Designing a nanobody against FliJ

A lone tyrosine stands among the glutamates and glutamines of a helical surface on FliJ, a bacterial flagellar protein. That surface is the target here, and the binder is a nanobody. All the structures and outcomes that follow are computed, by predicting each complex and assessing its interface, and none is measured.

Target sequence: MAGDLSVLIRLHKHELDEKQKELKELYDRMEQLEEKQQQLQEAMEREKRAVEESGDDVHFTYAGFRRKADLERAALAKDMQKLEEKIFKTRDEMLDIFGEMKRYDIAQELRLRLEADERRLAETKSLDEIALETFRRNAE

Starting nanobody: EVQLVESGGGLVQAGGSLGLSCSASGLIFSFYWTGWYRQAPGKQREFVARIFPGGRTLYADTVKGRFTISRDNAKNTVYLQMNSLKPEDTAVYYCSSKGSVNTQYWGQGTLVTVSS

Predicted starting complex, target first:
């Protein structure tokens, strides 16, 4: 059992802080992808309305637009899936670090309580010794 | 089991204001975003506003400057404050939340009617 639990706690706290920064960056990237997906959806809806208002004469142009939009949508979905995997992995790592920190905090608290109990026991023994010496003197 | 429940809809005069709320249960609030959509009779559902985990917001061009989305994490509630309302804002408003890249949750909707 290492006697320097405070160093281990500080090390894990630093690790947790770094993971929180990484997680924020991943969420910022997911936000950017979500914005792109929304913009693409709005563009697709605008083009669909324009085709419906113009009739059948422009359906050929819409088919080409739709194909490109579908490819972009699929690429975004793929990127979002990969990013989500990293987000889940980072969150799992943070939970592991937090669990380790909690165990060290509990161990340190137990140690401090045991040290306080031993100090109280030492004081009680000293008082008992004083009381025993006082009794011996009075018996003479 | 995620449930989203909207409230606050009603009738309001043009130029008026109305606040909507969306309470979430069984959901850790804002996996990727929570937001509002609306659907007018005979029209397709359209995006209104969205709030991300860090507090950043996104608005449809048609509501920018008039609508404000906000969040109270302690109550697991997202709000939509609607000011300077127009008859064109008349719609059923839906709360929605993105729980994963493949999962989007929806509420039952609340009706907002703006009279001229």
């Amino acid at each position: 059992m290492a006697g320097d639990l405070s160093v281990l706690i500080r090390l894990h706290k630093h690790e947790l802080d770094e993971k929180q920064k990484e997680l924020k960056e991943l969420y910022d990237r997911m936000e950017q992808l979500e914005e792109k997906q929304q913009q693409l959806q709005e563009a697709m809806e605008r083009e669909k309305r324009a085709v419906e208002e113009s009739g059948d004469d422009v359906h050929f142009t819409y088919a080409g637009f739709r194909r490109k939009a579908d490819l972009e949508r699929a690429a975004l979905a793929k990127d979002m899936q990969k990013l989500e995997e990293k987000i889940f992995k980072t969150r799992d790592e943070m939970l592991d670090i937090f669990g380790e920190m909690k165990r060290y905090d509990i161990a340190q608290e137990l140690r401090l309580r045991l040290e306080a109990d031993e100090r109280r026991l030492a004081e009680t023994k000293s008082l008992d010794e004083i009381a025993l010496e006082t009794f011996r003197r009075n018996a003479e | 089991e995620v449930q989203l429940v909207e409230s606050g809809g009603g009738l309001v005069q043009a130029g008026g204001s109305l606040g909507l709320s969306c309470s979430a249960s069984g959901l850790i609030f804002s996996f990727y975003w929570t937001g509002w959509y609306r659907q007018a009779p005979g029209k397709q559902r359209e995006f209104v506003a969205r709030i991300f985990p860090g507090g950043r917001t996104l608005y449809a061009d048609t509501v920018k400057g008039r609508f404000t989305i906000s969040r109270d994490n302690a109550k697991n509630t997202v709000y939509l404050q609607m000011n300077s309302l127009k008859p064109e804002d008349t719609a059923v408003y839906y709360c929605s939340s993105k729980g994963s890249v493949n999962t989007q949750y929806w509420g039952q909707g609340t009706l907002v009617t703006v009279s001229s």

Residues are numbered sequentially along each chain, not by an antibody scheme. Every mutation is in the binder, and each step builds on and is compared with the best design so far.

What does p.Phe52Leu do in CDR2? The modelled interface deteriorates sharply. The binder's Phe52 rests against the target's Glu31, whereas the leucine variant has no reliable placement on FliJ. A flat ring may cover the glutamate's carbon atoms better than a branched chain does. The mutation is dropped.

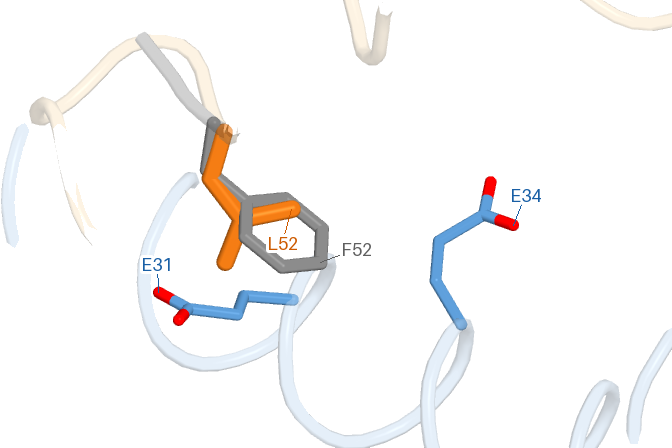
Mutation p.Phe52Leu is overlaid on the earlier pose, with the old side chain gray, the new one orange and target Glu31 and Glu34 blue. The close-ups each come from a single predicted structure, whose polar contacts are dashed; the description keeps to bonds found in a majority of the models.

How do p.Phe52Trp and p.Pro53Ser fare together? Computed binding goes far down. The original CDR2 residues lie against the target's Glu31 and Tyr27, respectively, and after the change no convincing complex emerges. The larger ring may not fit, or serine may offer too little nonpolar surface, but this step cannot separate the two. Neither is kept.

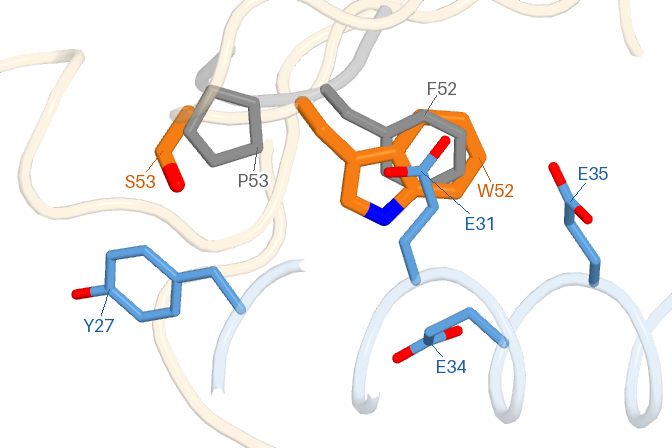
Mutations p.Phe52Trp and p.Pro53Ser appear with target Tyr27, Glu31, Glu34 and Glu35.

What follows from p.Arg56Asn in CDR2 with p.Asn102Phe in CDR3? The variant is predicted to bind much more weakly. The binder's Arg56 forms salt bridges with the target's Glu31 and Glu35, while binder Asn102 only grazes target Gln81. The variant's position on FliJ is uncertain. Lost charge pairing is a plausible cause, though the added ring could contribute. Both mutations are discarded.

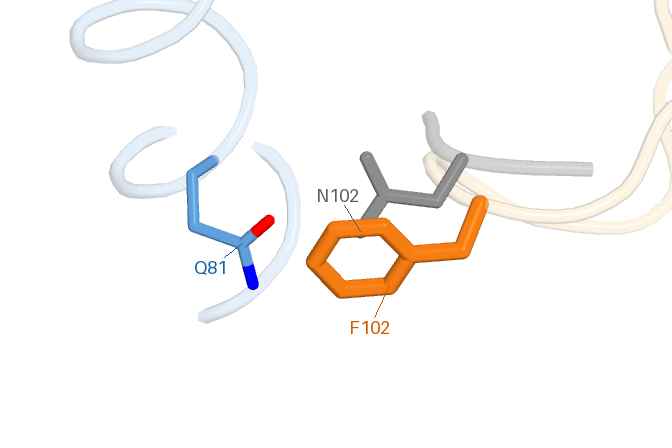
Mutation p.Asn102Phe is overlaid on the earlier pose near target Gln81.

What happens with p.Phe31Ile in CDR1? It is expected to reduce affinity greatly. The binder's Phe31 makes no lasting contact with the target, yet the isoleucine variant cannot be placed reliably. The contacts do not explain this result. Phenylalanine is retained.

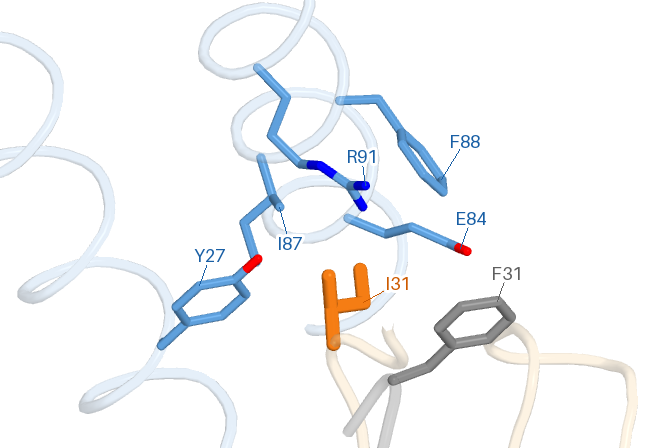
Mutation p.Phe31Ile is shown with target Tyr27, Glu84, Ile87, Phe88 and Arg91.

What about p.Arg56Gln on its own? The modelled interaction gets much weaker. Glutamine is long and polar but neutral, so it cannot replace the salt bridges to target Glu31 and Glu35, and no dependable binding arrangement is found. This suggests that the acidic patch favors a positive partner. Arginine stays.

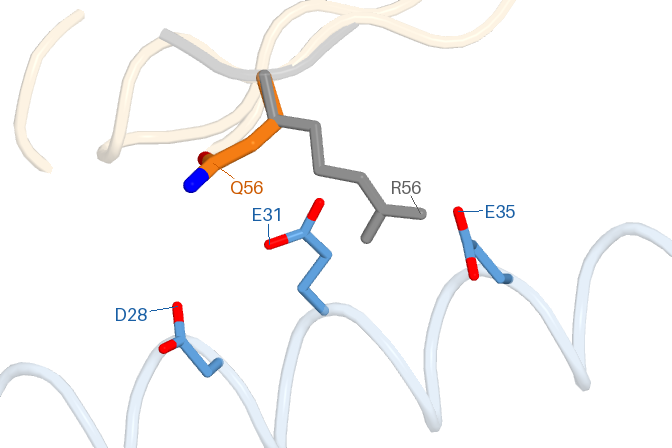
Mutation p.Arg56Gln is overlaid on the earlier pose beside target Asp28, Glu31 and Glu35.

What does p.Arg50Lys do in CDR2? The modelled interface improves. Lysine keeps arginine's charge and its hydrogen bond to target Gln38, and the binder's framework residue Phe47 gains contact with target Glu42. The slimmer side chain may let this edge of the nanobody settle closer to the helix. Lys50 is carried forward.

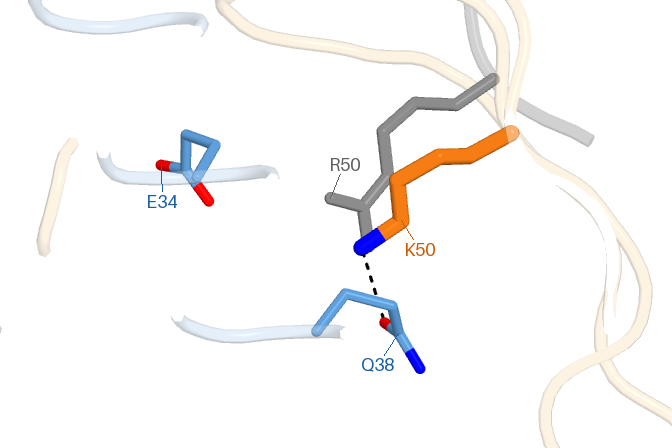
Mutation p.Arg50Lys appears with target Glu34 and Gln38.

How does p.Phe52Ile fare? Computed binding goes down steeply. In the best design so far, the ring lies against target Glu31 and Glu34, while the isoleucine variant has no well-defined position. As with leucine, being nonpolar seems insufficient without phenylalanine's shape. Phe52 stays.

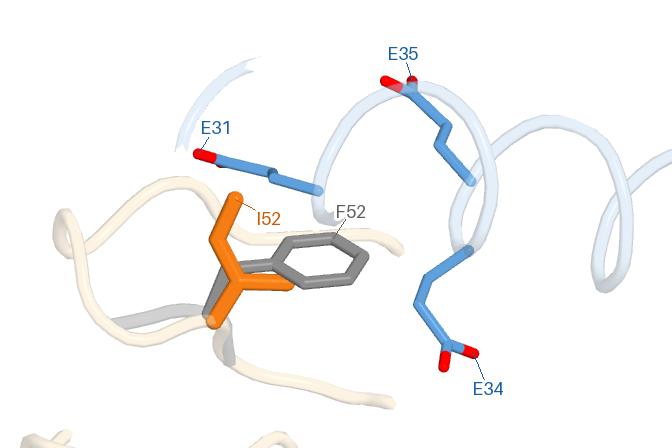
Mutation p.Phe52Ile is overlaid on the earlier pose near target Glu31, Glu34 and Glu35.

What comes of p.Tyr32Lys in CDR1 with p.Tyr59Asp in CDR2? The modelled interface deteriorates badly. The binder's Tyr32 nestles against target Tyr27, Met30 and Glu84 and hydrogen-bonds to that glutamate, whereas binder Tyr59 has no persistent partner on FliJ. The variant yields no trustworthy complex. Losing the Tyr32 ring is a likely cause, but the aspartate's effect is not isolated. Both mutations are dropped.

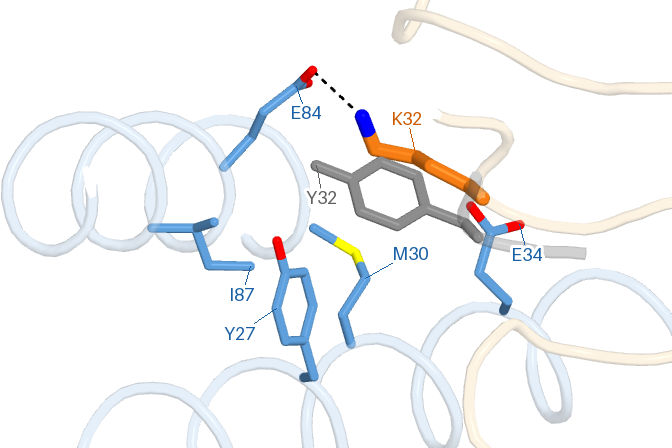
Mutation p.Tyr32Lys is shown with target Tyr27, Met30, Glu34, Glu84 and Ile87.

What is the effect of p.Leu58Phe in CDR2? The variant is predicted to bind more tightly. Leucine touches target Glu35 and Gln38, while phenylalanine lies against Gln38 and Gln39, whose flat amides may suit a ring. Elsewhere, binder Phe29 meets target Met94, binder Ser30 meets target Tyr27, and the backbone of binder Gly54 hydrogen-bonds to target Glu31. These gains appear to outweigh two losses: binder Arg56 no longer rests on target Glu31, and binder Lys98 loses a hydrogen bond to target Gln37. Phe58 joins Lys50 in the best design so far.

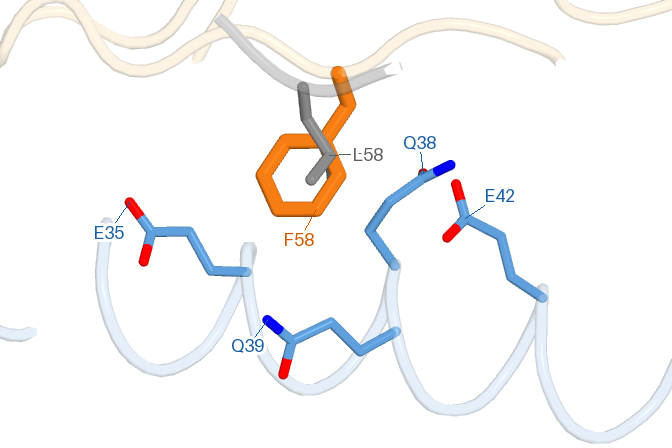
Mutation p.Leu58Phe appears with target Glu35, Gln38, Gln39 and Glu42.

What does p.Ser30Asp do in CDR1? The modelled interaction gets much weaker. Serine touches target Tyr27 and shares a backbone hydrogen bond with it, but aspartate holds no stable contact. The nanobody shifts, and its Phe29 leaves target Leu23, Arg91 and Met94. A negative charge may be poorly tolerated near this largely acidic surface. Serine remains.

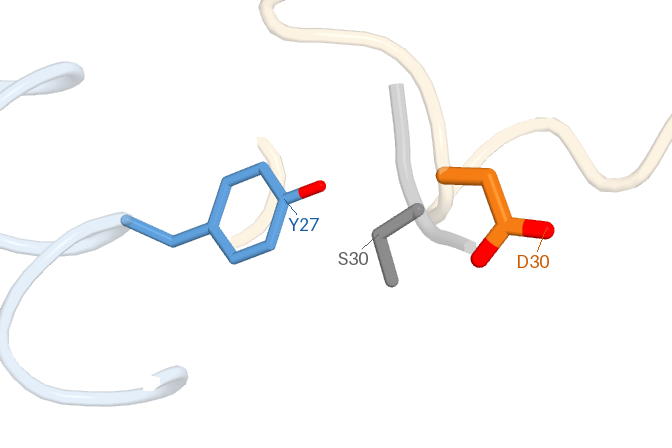
Mutation p.Ser30Asp is shown with target Tyr27.

How about p.Phe58Thr? It is expected to reduce affinity severely. The ring that covers target Gln38 and Gln39 is gone, and the nanobody's placement becomes uncertain. Threonine is probably too short to span this stretch of helix. The mutation is discarded.

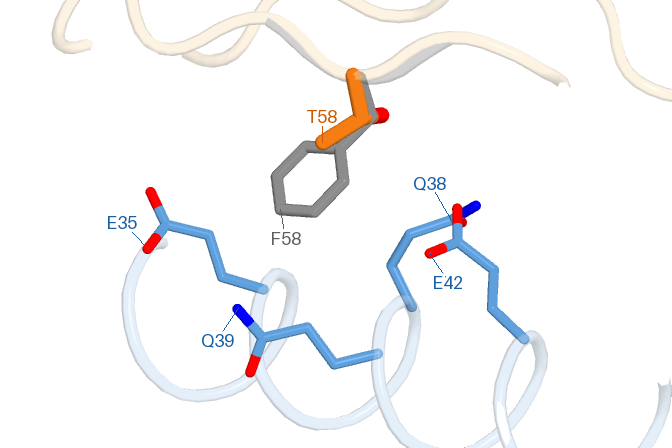
Mutation p.Phe58Thr is overlaid on the earlier pose beside target Glu35, Gln38, Gln39 and Glu42.

What follows from p.Phe29Tyr in CDR1? Computed binding goes down. Phenylalanine sits among target Leu23, Arg91, Met94 and Leu95, whereas tyrosine only brushes Arg91. The nanobody moves, and its Ser30 loses the backbone hydrogen bond to target Tyr27. The added hydroxyl seems ill suited to this mostly nonpolar patch. Phe29 is kept.

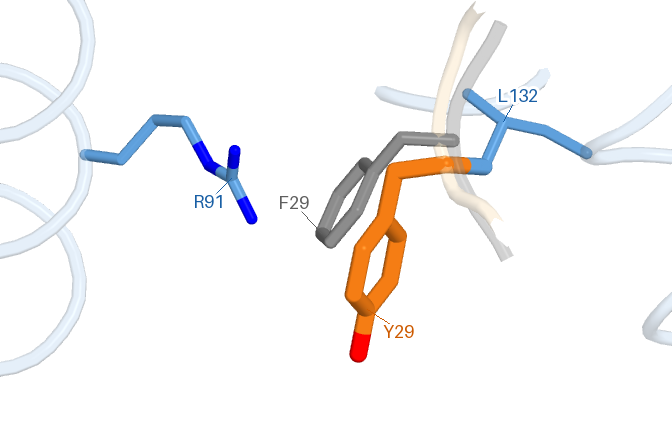
Mutation p.Phe29Tyr is shown with the old binder overlaid on the new pose, near target Arg91 and Leu132.

How do p.Ile28Val in CDR1 and p.Pro53Ile in CDR2 fare together? The modelled interaction gets stronger. Binder Ile28 only grazes target Leu95, and valine makes no lasting contact. Binder Pro53 by now just brushes target Glu31, while isoleucine rests against target Tyr27. The binder's Gly55 gains a backbone hydrogen bond to target Glu31 and binder Arg56 lies against that glutamate again, although binder Ser30 loses its contacts with Tyr27. Nonpolar packing on the tyrosine may help, but neither mutation is tested alone. Both are carried forward.

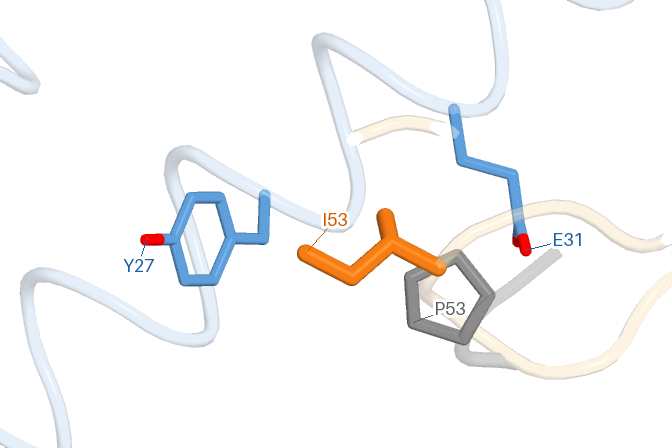
Mutation p.Pro53Ile appears with target Tyr27 and Glu31.

What happens with p.Tyr32Ile? The modelled interface deteriorates sharply. The binder's tyrosine now contacts target Tyr27, Met30, Glu34, Glu84 and Ile87. Isoleucine merely skims the first four and cannot supply the hydrogen bond to Glu84. Binder Phe47 and Phe58 also lose target Glu42, and binder Gly55 loses its bond to target Glu31. The tyrosine's reach and hydroxyl may help seat the whole nanobody, and it stays.

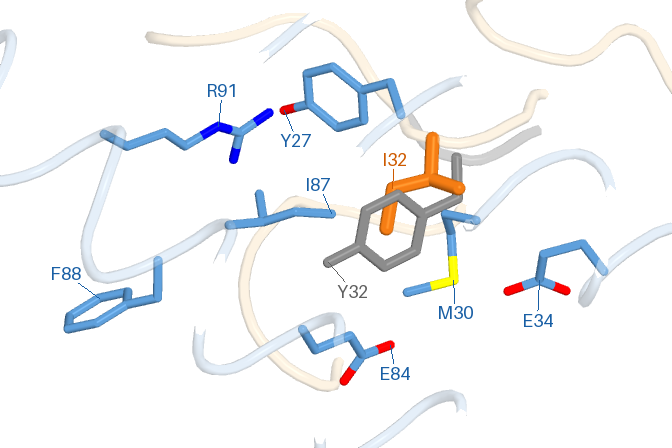
Mutation p.Tyr32Ile is shown among target residues including Tyr27, Met30, Glu34, Glu84 and Ile87.

What does p.Phe58Leu, a return to the starting residue, do? The variant is predicted to bind more weakly. Phenylalanine spans target Gln38, Gln39 and Glu42, but leucine reaches only Gln38. Farther off, binder Phe29 loses target Leu95 and binder Tyr32 loses target Ile87. This again suggests that a broad ring suits the position, and Phe58 is retained.

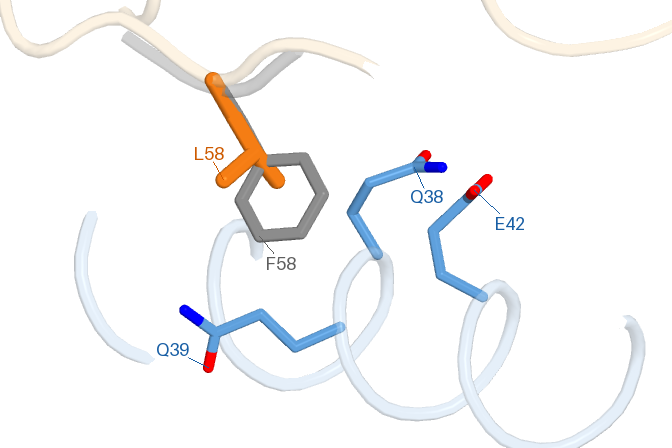
Mutation p.Phe58Leu appears with target Gln38, Gln39 and Glu42.

What is the effect of p.Tyr32Ser? Computed binding goes far down. Tyrosine's extensive packing and its hydrogen bond to target Glu84 give way to a complex with no settled arrangement. Serine has a hydroxyl too, but probably lacks the length and bulk to substitute. The mutation is dropped.

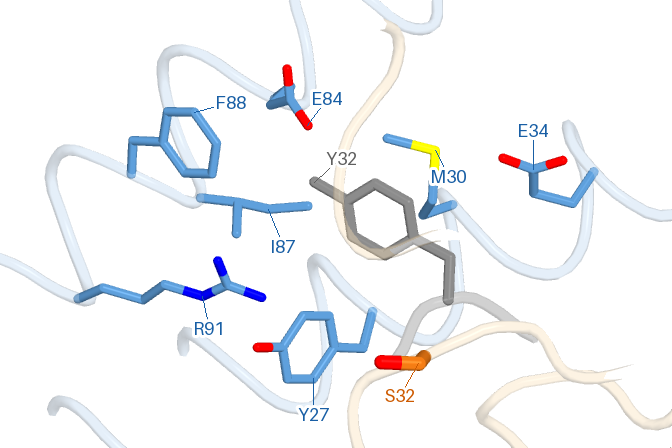
Mutation p.Tyr32Ser is overlaid on the earlier pose near target Tyr27, Met30, Glu34, Glu84 and Ile87.

What comes of p.Tyr32Asn with p.Ser100Val in CDR3? The pair is expected to reduce affinity greatly. Unlike the closely surrounded Tyr32, the binder's Ser100 only skims target Glu84 and Phe88. The variant cannot be positioned reliably. Loss of the tyrosine would fit the other results at that position, though valine may contribute. Neither mutation is kept.

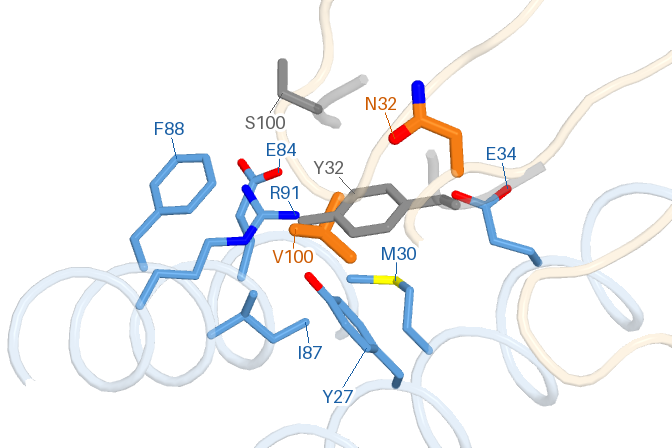
Mutations p.Tyr32Asn and p.Ser100Val are overlaid on the earlier pose near target Tyr27, Met30, Glu84 and Phe88.

The best design overall carries p.Ile28Val, p.Arg50Lys, p.Pro53Ile and p.Leu58Phe. It is predicted to bind far more tightly than the starting nanobody, and its interface is modelled with confidence.

Final nanobody: EVQLVESGGGLVQAGGSLGLSCSASGLVFSFYWTGWYRQAPGKQREFVAKIFIGGRTFYADTVKGRFTISRDNAKNTVYLQMNSLKPEDTAVYYCSSKGSVNTQYWGQGTLVTVSS

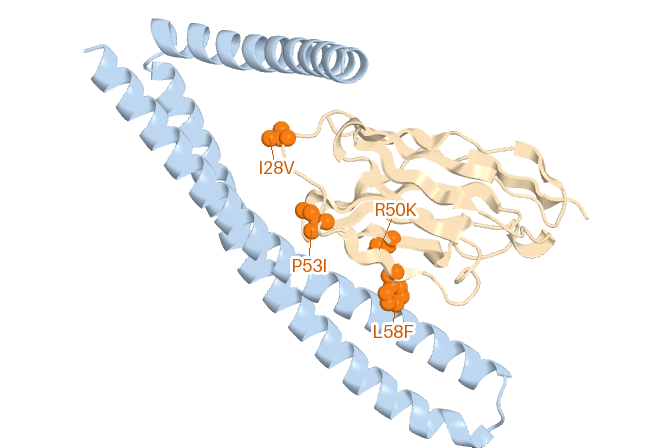
The final complex shows the target in pale blue and the binder in pale orange, with side chains that differ from the start as orange spheres.

For this surface of FliJ, the predictions favor aromatic rings laid along the helices. The binder's Tyr32 fits among target Tyr27, Met30, Glu34 and Ile87 while hydrogen-bonding to Glu84. Phenylalanine is preferred at binder position 29 against target Leu23, Arg91 and Leu95, at 52 against Glu31, Glu34 and Glu35, and at 58 against Gln38, Gln39 and Glu42.

Around these rings, the predictions favor a positive Arg56 facing target Glu35 and Lys50 bonded to target Gln38. A nonpolar Ile53 against target Tyr27 is favored in company with binder Val28. Binder Trp33 and Lys98 engage target Glu34, Phe47 meets target Gln38 and Glu42, Asp61 pairs with target Arg46, and Val101 rests on target Met80 and Glu84, although no step tests these positions. The changes to avoid are nonaromatic residues at binder positions 31, 32, 52 and 58, a neutral amide at 56, an added hydroxyl at 29 and an aspartate at 30.